# Mutations in an antibody Fv designed against a MOSC domain protein

The target was a MOSC domain-containing protein from Wenzhouxiangella sp., possibly a single domain of the full protein. Its site combined a stretch of short helix and loops with the face of several strands and part of another helix.

Target sequence: MLKYVSLLETRAGGGSRQTGARLKDDGTILIEGHDLGPGVDVFLGAGMTEYEWALSIKPPGVRALKMALACDDDVLAALGQRFSGDASADLQPFLDSNDVPYEFWSRLGE

Starting Fv: VH: QVQLQHSGGGLEQPGGSLRISCAASGFISSFRYASWVRQAPGKGLQWVSTIILSNGETHYADSVRGRFTVSRDTSKNMVYLQMNSLRVEDTALYYCVKATSSEQFWGQGTLVTVSS VL: DIQMTQSPATLSVSPGETVTLSCRASQSIGSYLAWYRHKAGQAPMILVSGASTRASGAPARFSGSGYGTEFTLTITSLQSEDFAVYYCLQYKSKSSTFGQGTKVEVK

The predicted pose of the binder on its target:
């Protein structure tokens, strides 16, 4: 069973964007992104070049996610197959449309 | 594909109020900020305001500070601009702008007209 | 506020030409400068950020240069969609400022 899957990795405009999913020991899935670089700081002012975010899907939500994916086993493999590259933009709409509960946090730094 | 949809434009009198909004589709948790940029008839682009989506911090152009308020509703992927004490010089096409780490997305704009 | 001054105000050119647009800041903004193309009836499009970094989706014919107070945008082999108004934007401060624009029009 995968413990991590990369969903998106790009380098453009002098920066980078990485999105992945992790399975934690308690069964929580963490979908997280880490963005670096100056290409995303237009209108923000100097020094705002790092952005982190995460969606946390607790075990009850993981069960709902597996049902929505029609997945019996490796949920991270299923996510990677369906939501990689350009398709990664469809993941949160998919969670919302299937009533998969999650918690969100983010941080913008220097 | 990310798309930004505007709503709420129209005609108002000087001293009046209007709220415009911007909805986004797609994977919105990766947006770092939203901004409003306007263009008055026959004029260039003017930045109006920015909201940092992680913490709600806001910044405003001097010409609108104290009159306009930018806000967000993260549960509905919405960004709002509340425009109070409207002046004729606020007449413009108002663009919503949102950005990820690598891309900047612009709506097509909503027209706000302030006229007696 | 940091003032941004663009030159020329208007440029009349033929398709296929190479053009250079200028932008000057009233004080140093380091490399915190973006370039936009704005075609009538469409939303503005970011071309360059960080003075010289081509934005995602921007055509390769666009290149930016400069640091501090003086900046240029070069458009090689001008295409029909490039007849538009171009803006520079400083984002050194939290109060971003556009220049007044350069109109590039067909000769």
């Amino acid at each position: 069973m995968l413990k991590y899957v990369s969903l998106l990795e790009t380098r453009a405009g002098g920066g980078s964007r990485q999105t992945g999913a992790r399975l934690k020991d308690d069964g929580t899935i963490l979908i997280e992104g880490h963005d670096l670089g100056p290409g995303v700081d237009v209108f923000l002012g100097a020094g705002m070049t790092e952005y982190e975010w995460a969606l946390s899907i607790k075990p009850p939500g993981v069960r709902a996610l597996k049902m929505a994916l029609a997945c019996d086993d490796d949920v991270l493999a299923a996510l990677g197959q369906r939501f990689s590259g350009d398709a990664s933009a469809d993941l949160q709409p998919f969670l919302d449309s299937n009533d998969v509960p999650y918690e969100f946090w983010s941080r913008l730094g220097e | 594909q990310v798309q930004l949809q505007h709503s709420g434009g129209g005609l108002e009198q000087p001293g009046g109020s209007l709220r415009i909004s911007c909805a986004a589709s797609g994977f919105i948790s990766s947006f770092r900020y939203a901004s409003w940029v306007r263009q008055a008839p026959g004029k260039g682009l003017q930045w109006v305001s920015t909201i940092i989506l992680s913490n709600g911090e806001t910044h405003y152009a001097d010409s609108v500070r104290g009159r306009f308020t930018v806000s967000r509703d993260t549960s509905k992927n919405m960004v709002y601009l509340q425009m109070n004490s409207l002046r004729v010089e606020d007449t413009a096409l108002y663009y919503c702008v949102k950005a990820t780490s690598s891309e900047q997305f612009w709506g097509q704009g909503t027209l706000v007209t302030v006229s007696s | 506020d940091i003032q941004m001054t663009q030159s020329p105000a208007t440029l009349s050119v033929s398709p296929g030409e190479t053009v250079t647009l200028s932008c000057r800041a009233s004080q140093s903004i380091g490399s915190y400068l973006a370039w936009y193309r704005h075609k009538a009836g469409q939303a503005p499009m970011i071309l360059v950020s960080g003075a010289s970094t081509r934005a995602s989706g921007a055509p390769a014919r666009f290149s930016g240069s400069g640091y501090g107070t003086e900046f240029t945008l070069t458009i090689t082999s001008l295409q029909s969609e490039d007849f538009a108004v171009y803006y520079c934007l400083q984002y050194k401060s939290k109060s971003s400022t556009f220049g007044q624009g350069t109109k590039v029009e067909v000769k």

Binder residues carry the prefix H: (heavy chain) or L: (light chain), target residues have none, and numbering is sequential along each chain rather than by an antibody scheme. All structures and effects on binding were computed, and none was tested by experiment.

In the starting model, target Phe43 lay between the two variable domains, against H:Val37, H:Trp47, L:Leu89 and L:Phe98, among others. CDR-H1 ran along Tyr51, Trp53 and Gln92, and CDR-H3 met Arg17 and Asp35. A script chose the mutations, applying each set to the running best, initially the starting Fv.

## CDR-H3 near Asp35

Predicted binding strength for H:F27G + H:S101K + L:Y91F was lower than for the running best. H:Phe27 had rested on Trp53, Ala89, Leu91 and Gln92, H:Ser101 had hydrogen-bonded to Asp35, and L:Tyr91 had lain against Asp41 and Val42. The design could not be placed reliably on the target. Losing the H:Phe27 ring was a plausible cost, but any of the three mutations could have contributed.

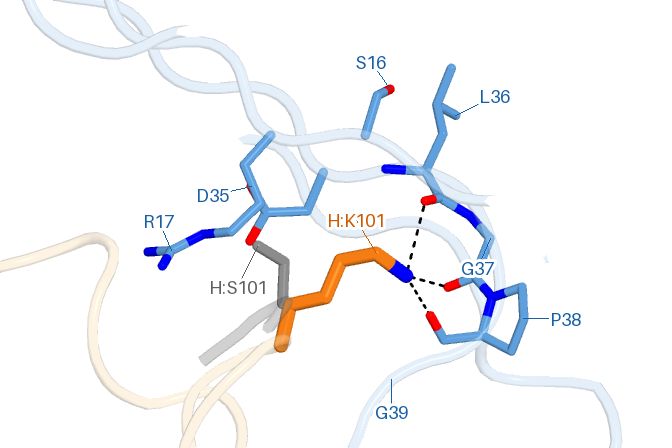
H:S101K near target Arg17 and Asp35, with the old side chain in gray, the new one in orange and target residues in blue. Only one of the repeated predictions is pictured each time, with dashes for its possible hydrogen bonds; the description keeps to bonds found in a majority of the models.

For H:S101E + L:L89G, the computed binding outlook was negative, again without a trustworthy pose. Glutamate replaced the hydrogen-bond partner of Asp35 with a like charge, while glycine removed a leucine that had touched Phe43. Either change might have been unfavorable.

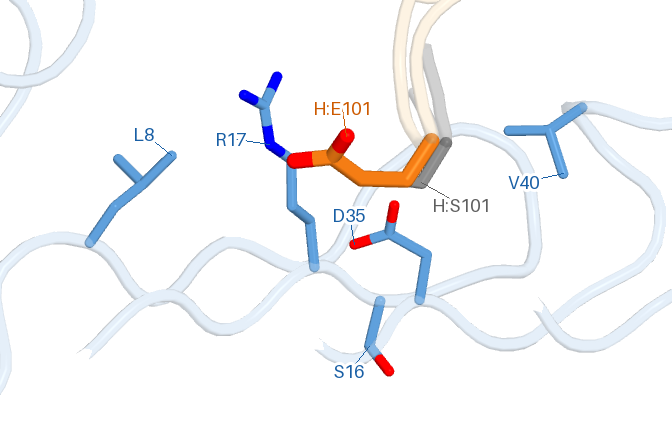
H:S101E, laid onto the earlier design's pose, near target Arg17, Asp35 and Val40.

With H:S101G in place, the binder was predicted to outperform the running best, and it took over that role. The serine's contact with Asp35 gave way to a hydrogen bond from the glycine backbone, and H:Thr100 gained a hydrogen bond to Arg17. This lone mutation suggested that the loop fitted better without a side chain here, perhaps because its backbone could turn more freely or approach more closely.

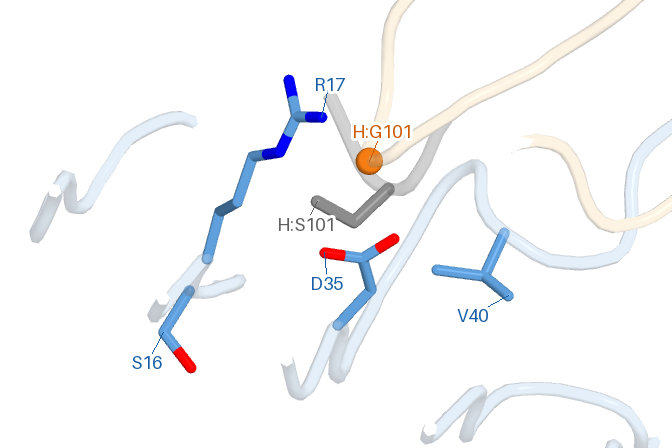
H:S101G beside target Ser16, Arg17, Asp35 and Val40.

## CDR-H1 and the surrounding loops

Following H:S29G + H:S30Q + H:Q104H, modeled binding was sharply reduced, and no dependable pose emerged. H:Ser29 had hydrogen-bonded through its backbone to Tyr51 and Gln92, and through its hydroxyl to Gln92, while touching Phe104. H:Ser30 had leaned on Trp53, whereas H:Gln104 had only grazed Val42 and Phe43. Glycine lacks the hydroxyl and may have loosened CDR-H1, although its effect was not isolated.

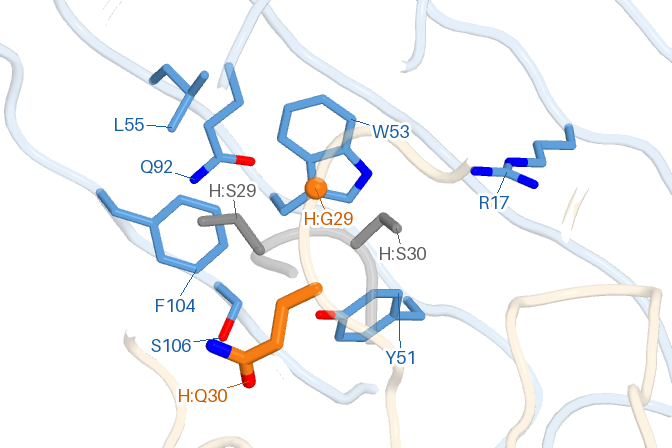
H:S29G + H:S30Q near target Tyr51, Trp53, Gln92 and Phe104.

L:T53V + L:Y91K was predicted to impair binding severely, and left the complex uncertain. L:Thr53 had touched Gly13 and Pro38. L:Tyr91 had covered Asp41 and Val42, with a backbone hydrogen bond to Ala46. Lysine might seem a natural partner for Asp41, but a flexible, charged chain probably made a poor substitute for a ring against Val42.

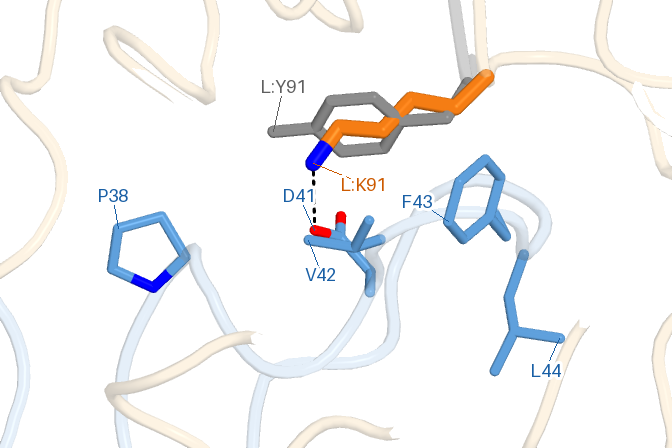
L:Y91K near target Asp41, Val42, Phe43 and Leu44.

Binding strength for H:S30A + H:S54D + H:S102G was estimated to be lower than for the running best. The three serines had touched Trp53, Ser106 and, faintly, Pro38, respectively. With no reliable new pose, these modest contacts did not explain the decline.

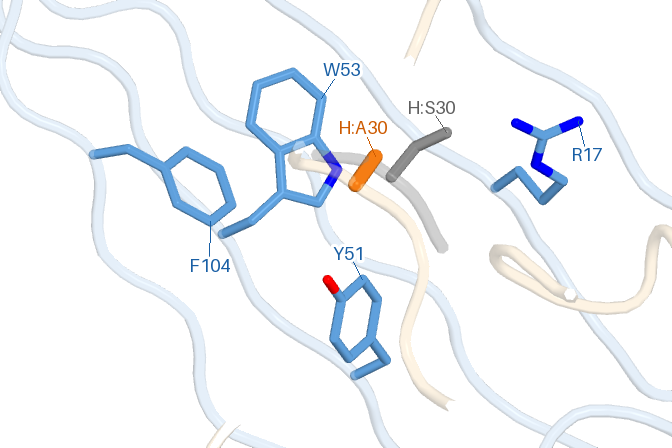
H:S30A near target Arg17, Tyr51, Trp53 and Phe104.

For H:I28T + H:S102D + L:S96T, the predicted outlook was positive, and this became the running best. H:Asp102 formed a salt bridge with Arg17, where serine had merely brushed Pro38. L:Thr96, a methyl group larger than serine, sat more fully against Phe43, and H:Thr28 kept the backbone hydrogen bond to Gln92. Elsewhere, H:Arg32 traded its contacts with Val40 for a salt bridge to Asp41, H:Ser29 gained contact with Trp53, and H:Phe27 lost Leu55. Better charge pairing and packing may both have helped, but no single mutation could be credited.

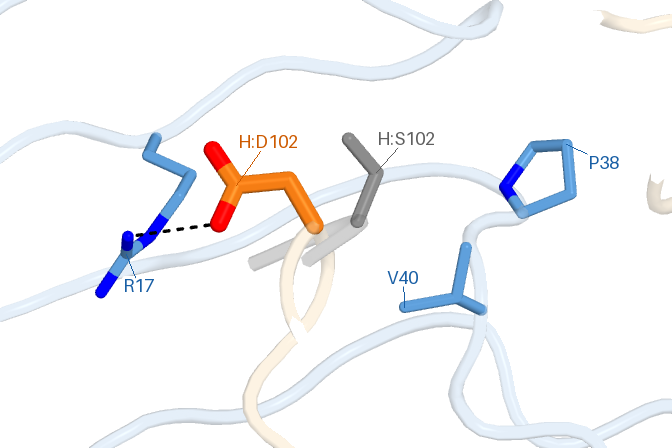
H:S102D beside target Arg17, Pro38 and Val40.

With H:S29D + H:G101N + L:Y91L in place, the binder was expected to fall far short of the running best, and its pose was unresolved. Aspartate put a charge where H:Ser29 had fitted against Trp53 and Phe104. Asparagine added a side chain to H:Gly101, whose backbone now bonded to that of Val40, and leucine replaced the ring lying on Val42 and Gly45. Each could have disturbed a close fit.

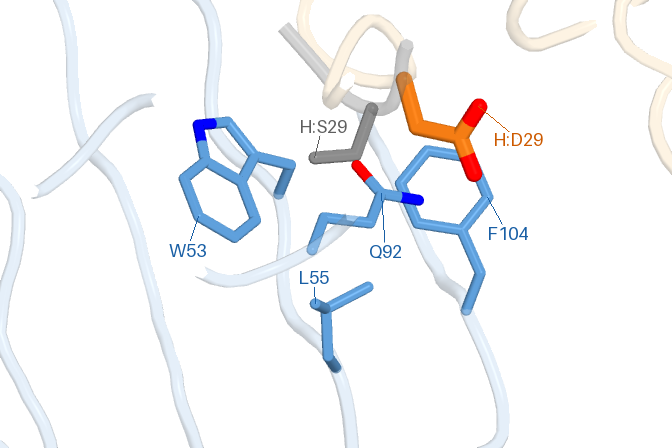
H:S29D, laid onto the earlier design's pose, near target Trp53, Leu55, Gln92 and Phe104.

Following H:S29N + H:Q104N, predicted binding dropped steeply, with no credible placement on the target. H:Gln104 had by then been touching Val40 and hydrogen-bonding to its backbone, which the shorter asparagine might not reach. Designs with glycine, aspartate or asparagine at H:29 had all fared badly. That suggested a spot needing both serine's small size and its hydroxyl, though other mutations accompanied each substitution.

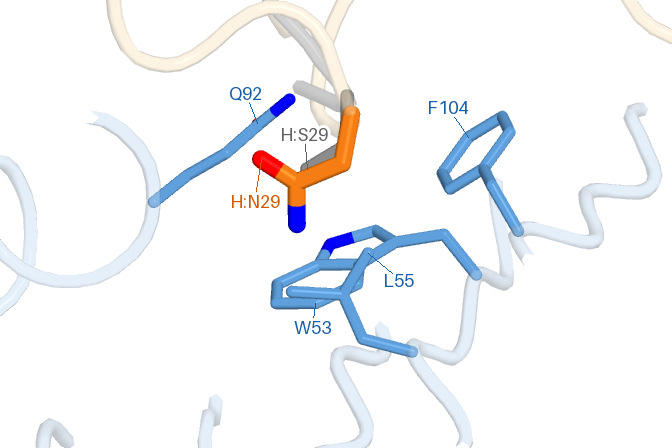
H:S29N near target Trp53, Leu55, Gln92 and Phe104.

H:F27A + H:S30D was predicted to weaken binding greatly, and also gave no firm pose. H:Phe27 had packed against Trp53, Ala89 and Gln92, while H:Ser30 had only skimmed Arg17 and Tyr51. Alanine, like glycine earlier, could not cover the same surface as a phenyl ring. Lost packing was a reasonable suspect, alongside the new charge at H:30.

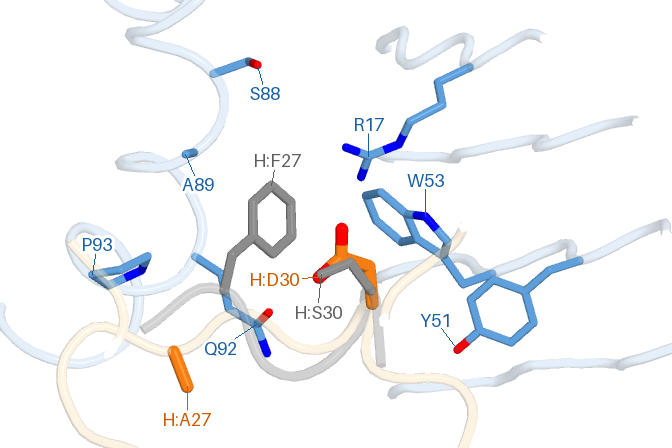
H:F27A + H:S30D, laid onto the earlier design's pose, near target Tyr51, Trp53, Ala89 and Gln92.

## The acidic patch of Asp35 and Asp41

Computed binding strength for H:R32K + H:E103V was higher than for the running best, so both mutations were carried forward. H:Lys32 preserved the arginine's salt bridges to Asp35 and Asp41 and its packing on Leu44 and Tyr51, adding contact with Asp35 and Leu108. H:Val103, like the glutamate, hardly reached Val40. Removing a negative charge near an acidic patch might have helped, but the two effects were not separated.

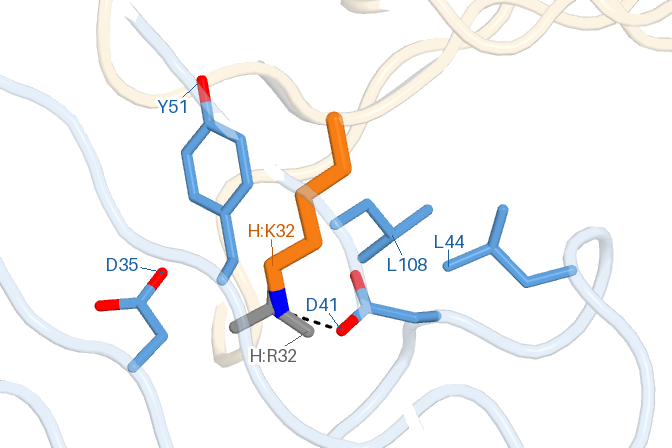
H:R32K among target Asp35, Asp41, Leu44, Tyr51 and Leu108.

For H:K32R + H:A99S, the modeled outlook was positive, making this the running best. The restored arginine made the same contacts as lysine, so either long, basic side chain seemed to suit the patch. H:Ser99 donated a hydrogen bond to Asp41, which alanine had scarcely touched. That bond was the most visible explanation for the gain, although it was not tested alone.

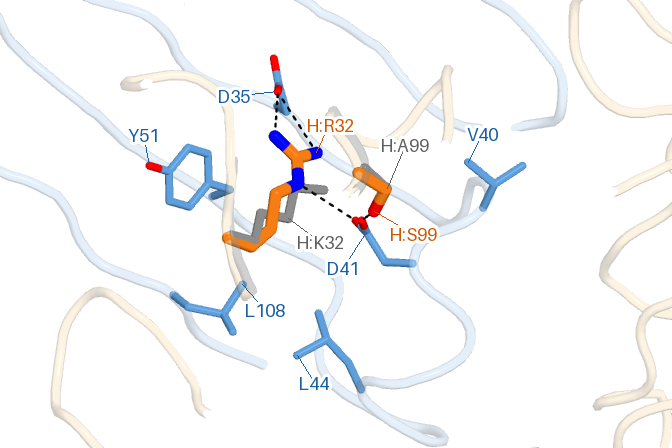
H:K32R + H:A99S near target Asp35, Val40, Asp41 and Tyr51.

## The heavy-chain loops around Arg17

With H:F31L + H:T100N in place, the binder was predicted to surpass the running best and replaced it. H:Leu31 retained the backbone hydrogen bond to Tyr51. H:Asn100 made a backbone hydrogen bond to Arg17, where threonine had been only loosely in touch. However, H:Asp102 lost its salt bridge and packing with Arg17, and H:Arg32 lost contact with Leu44. This mixed exchange did not clearly account for the improvement.

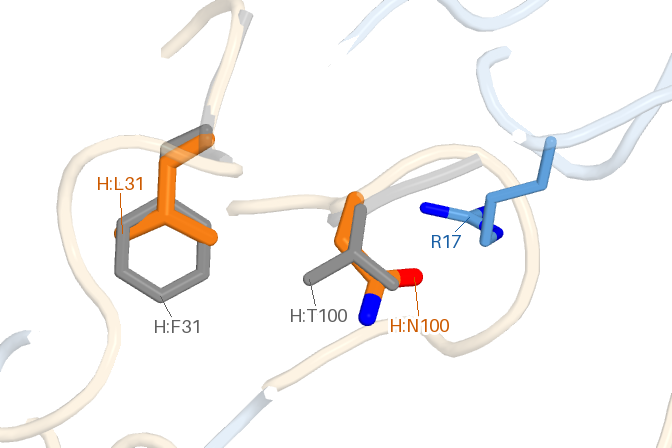
H:F31L + H:T100N, shown with target Arg17.

Following H:D102S + L:K94Q, expected binding was greatly reduced. H:Ser102 gained a hydrogen bond to Arg17, which the aspartate had been barely reaching, and L:94 stayed at the fringe of Leu44 and Gly45. H:Arg32 lost its packing on Asp41. These small shifts hardly explained so large a drop. Both mutations removed a charge, so longer-range electrostatics may have mattered.

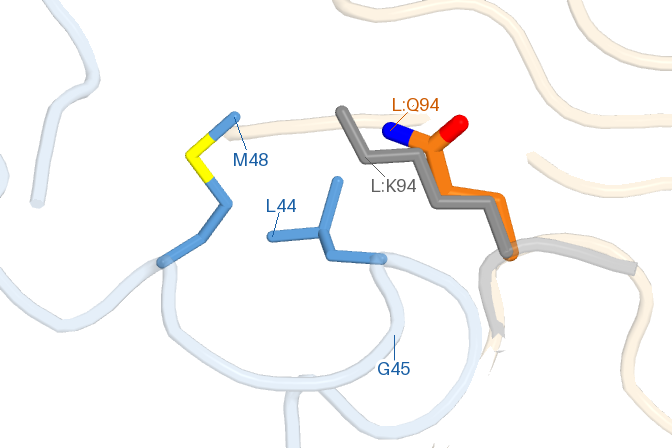
L:K94Q near target Leu44, Gly45 and Met48.

H:G101S + H:D102T was predicted to impair binding heavily. H:Ser101 kept the backbone bond to Val40 and reached the backbone of Ser16, but lost glycine's bond to Asp41. H:Thr102 settled against Ala12, Gly15 and Arg17. H:Arg32 moved clear of the like charge of Arg17, but exchanged its Asp35 salt bridge for a hydrogen bond to that residue's backbone. The new contacts, including others outside the mutated positions, apparently did not repay the losses at the acidic patch.

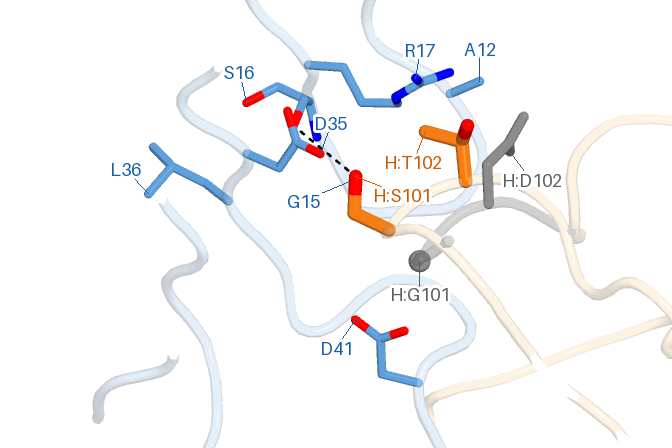
H:G101S + H:D102T near target Ser16, Arg17, Asp35 and Asp41.

Modeled binding strength for H:N100Q + H:G101S was far lower than for the running best. H:Gln100 bonded to Arg17 through its side chain rather than its backbone. H:Ser101 pressed against Arg17 and Asp35 and kept the Val40 bond, but again gave up the one to Asp41. H:Trp106 gained contact with Phe43, and H:Arg32 no longer lay close to Arg17. The decline despite these apparent benefits fitted the earlier preference for glycine at H:101.

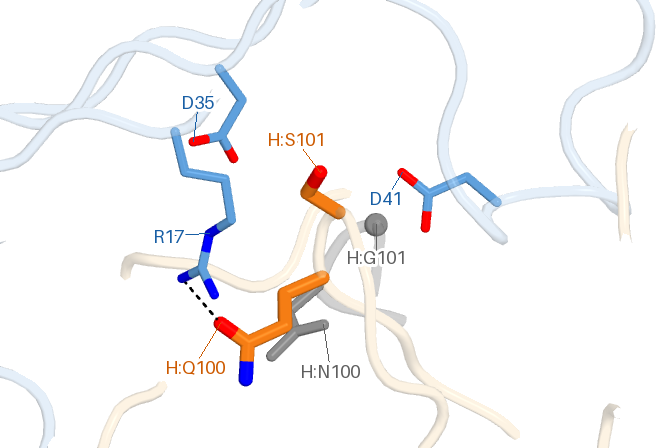
H:N100Q + H:G101S beside target Arg17, Asp35 and Asp41.

For H:T28Y + H:R32V + H:N100K, the predicted outlook was strongly negative, and the pose could not be established. H:Thr28 had bonded to Gln92 through both backbone and hydroxyl, and tyrosine was much bulkier. Valine could not replace the salt bridges from H:Arg32 to Asp35 and Asp41, and lysine put a positive charge at a position that had bonded to Arg17. All three were plausible liabilities.

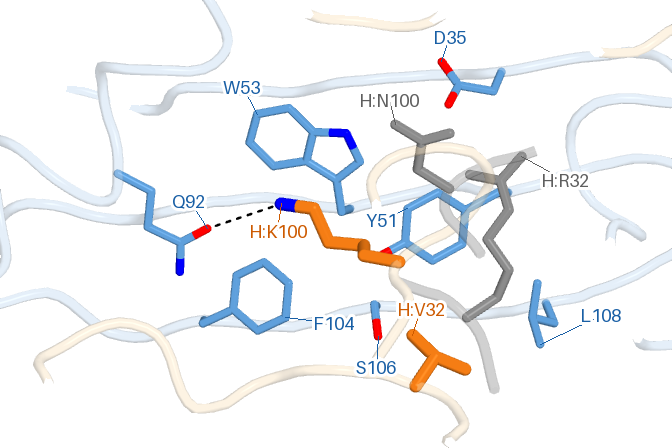
H:R32V + H:N100K near target Asp35, Tyr51, Trp53 and Leu108.

With H:L31F + H:N100D in place, the binder was predicted to underperform the running best. H:Phe31 kept the backbone bond to Tyr51, H:Asp100 added a salt bridge to its backbone bond with Arg17, and H:Arg32 regained Leu44. The contacts did not explain the loss. A carboxylate near Asp35 and Asp41 might have cost more than the salt bridge returned, or leucine might simply have suited H:31 better.

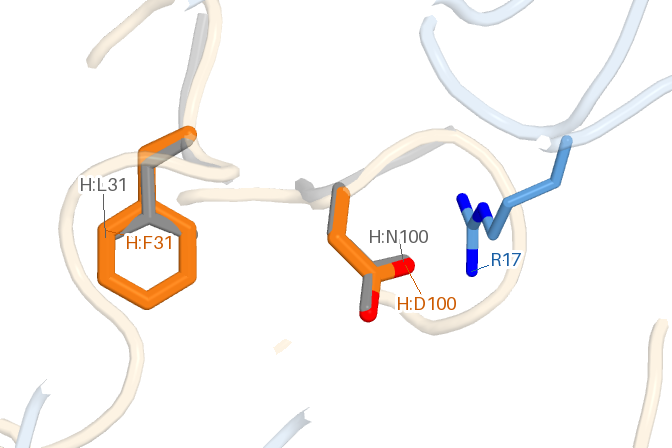
H:L31F + H:N100D, shown with target Arg17.

## The whole interface

The best design overall was the one produced by H:F31L + H:T100N. Relative to the start it carried H:I28T + H:F31L + H:A99S + H:T100N + H:S101G + H:S102D + H:E103V + L:S96T. Its predicted binding was far better than that of the starting Fv, and its interface was modeled with confidence.

Final Fv: VH: QVQLQHSGGGLEQPGGSLRISCAASGFTSSLRYASWVRQAPGKGLQWVSTIILSNGETHYADSVRGRFTVSRDTSKNMVYLQMNSLRVEDTALYYCVKSNGDVQFWGQGTLVTVSS VL: DIQMTQSPATLSVSPGETVTLSCRASQSIGSYLAWYRHKAGQAPMILVSGASTRASGAPARFSGSGYGTEFTLTITSLQSEDFAVYYCLQYKSKSTTFGQGTKVEVK

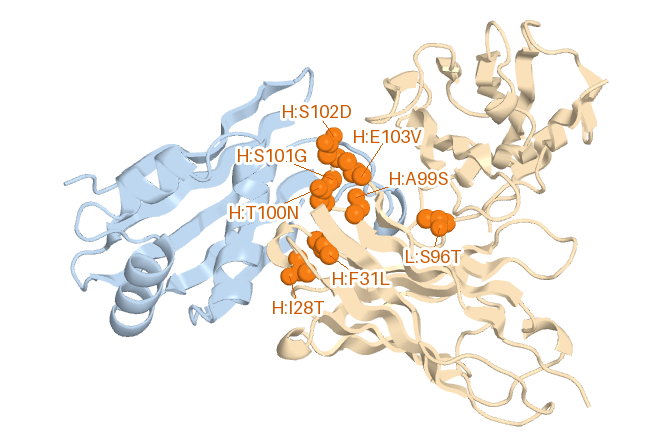
The whole final complex, with the target in pale blue, the binder in pale orange and side chains that differ from the start as orange spheres.

The predictions favored a binder that enclosed Phe43 in a hydrophobic pocket between its domains, lined by H:Val37, H:Trp47, L:Leu89 and L:Phe98, with L:Tyr91 over Val42 and Gly45. Along Trp53 and Gln92, they favored an aromatic ring at H:27 and small hydroxyl side chains at H:28 and H:29. The acidic patch was best met by arginine or lysine at H:32, serine at H:99 and glycine at H:101, whose backbone bonded to Val40 and Asp41. Beside Arg17, the preferred pairing was neutral asparagine at H:100 with aspartate at H:102.

The predictions argued against shrinking H:Phe27 or L:Leu89, replacing H:Ser29 or L:Tyr91, removing the positive charge at H:32, or giving H:101 a side chain. Only the preference for glycine over serine at H:101 rested on an isolated mutation, and the rest were inferred from combinations. Extra contacts with Arg17 were no guarantee of better predicted binding, particularly when bonds to Asp35 or Asp41 were given up.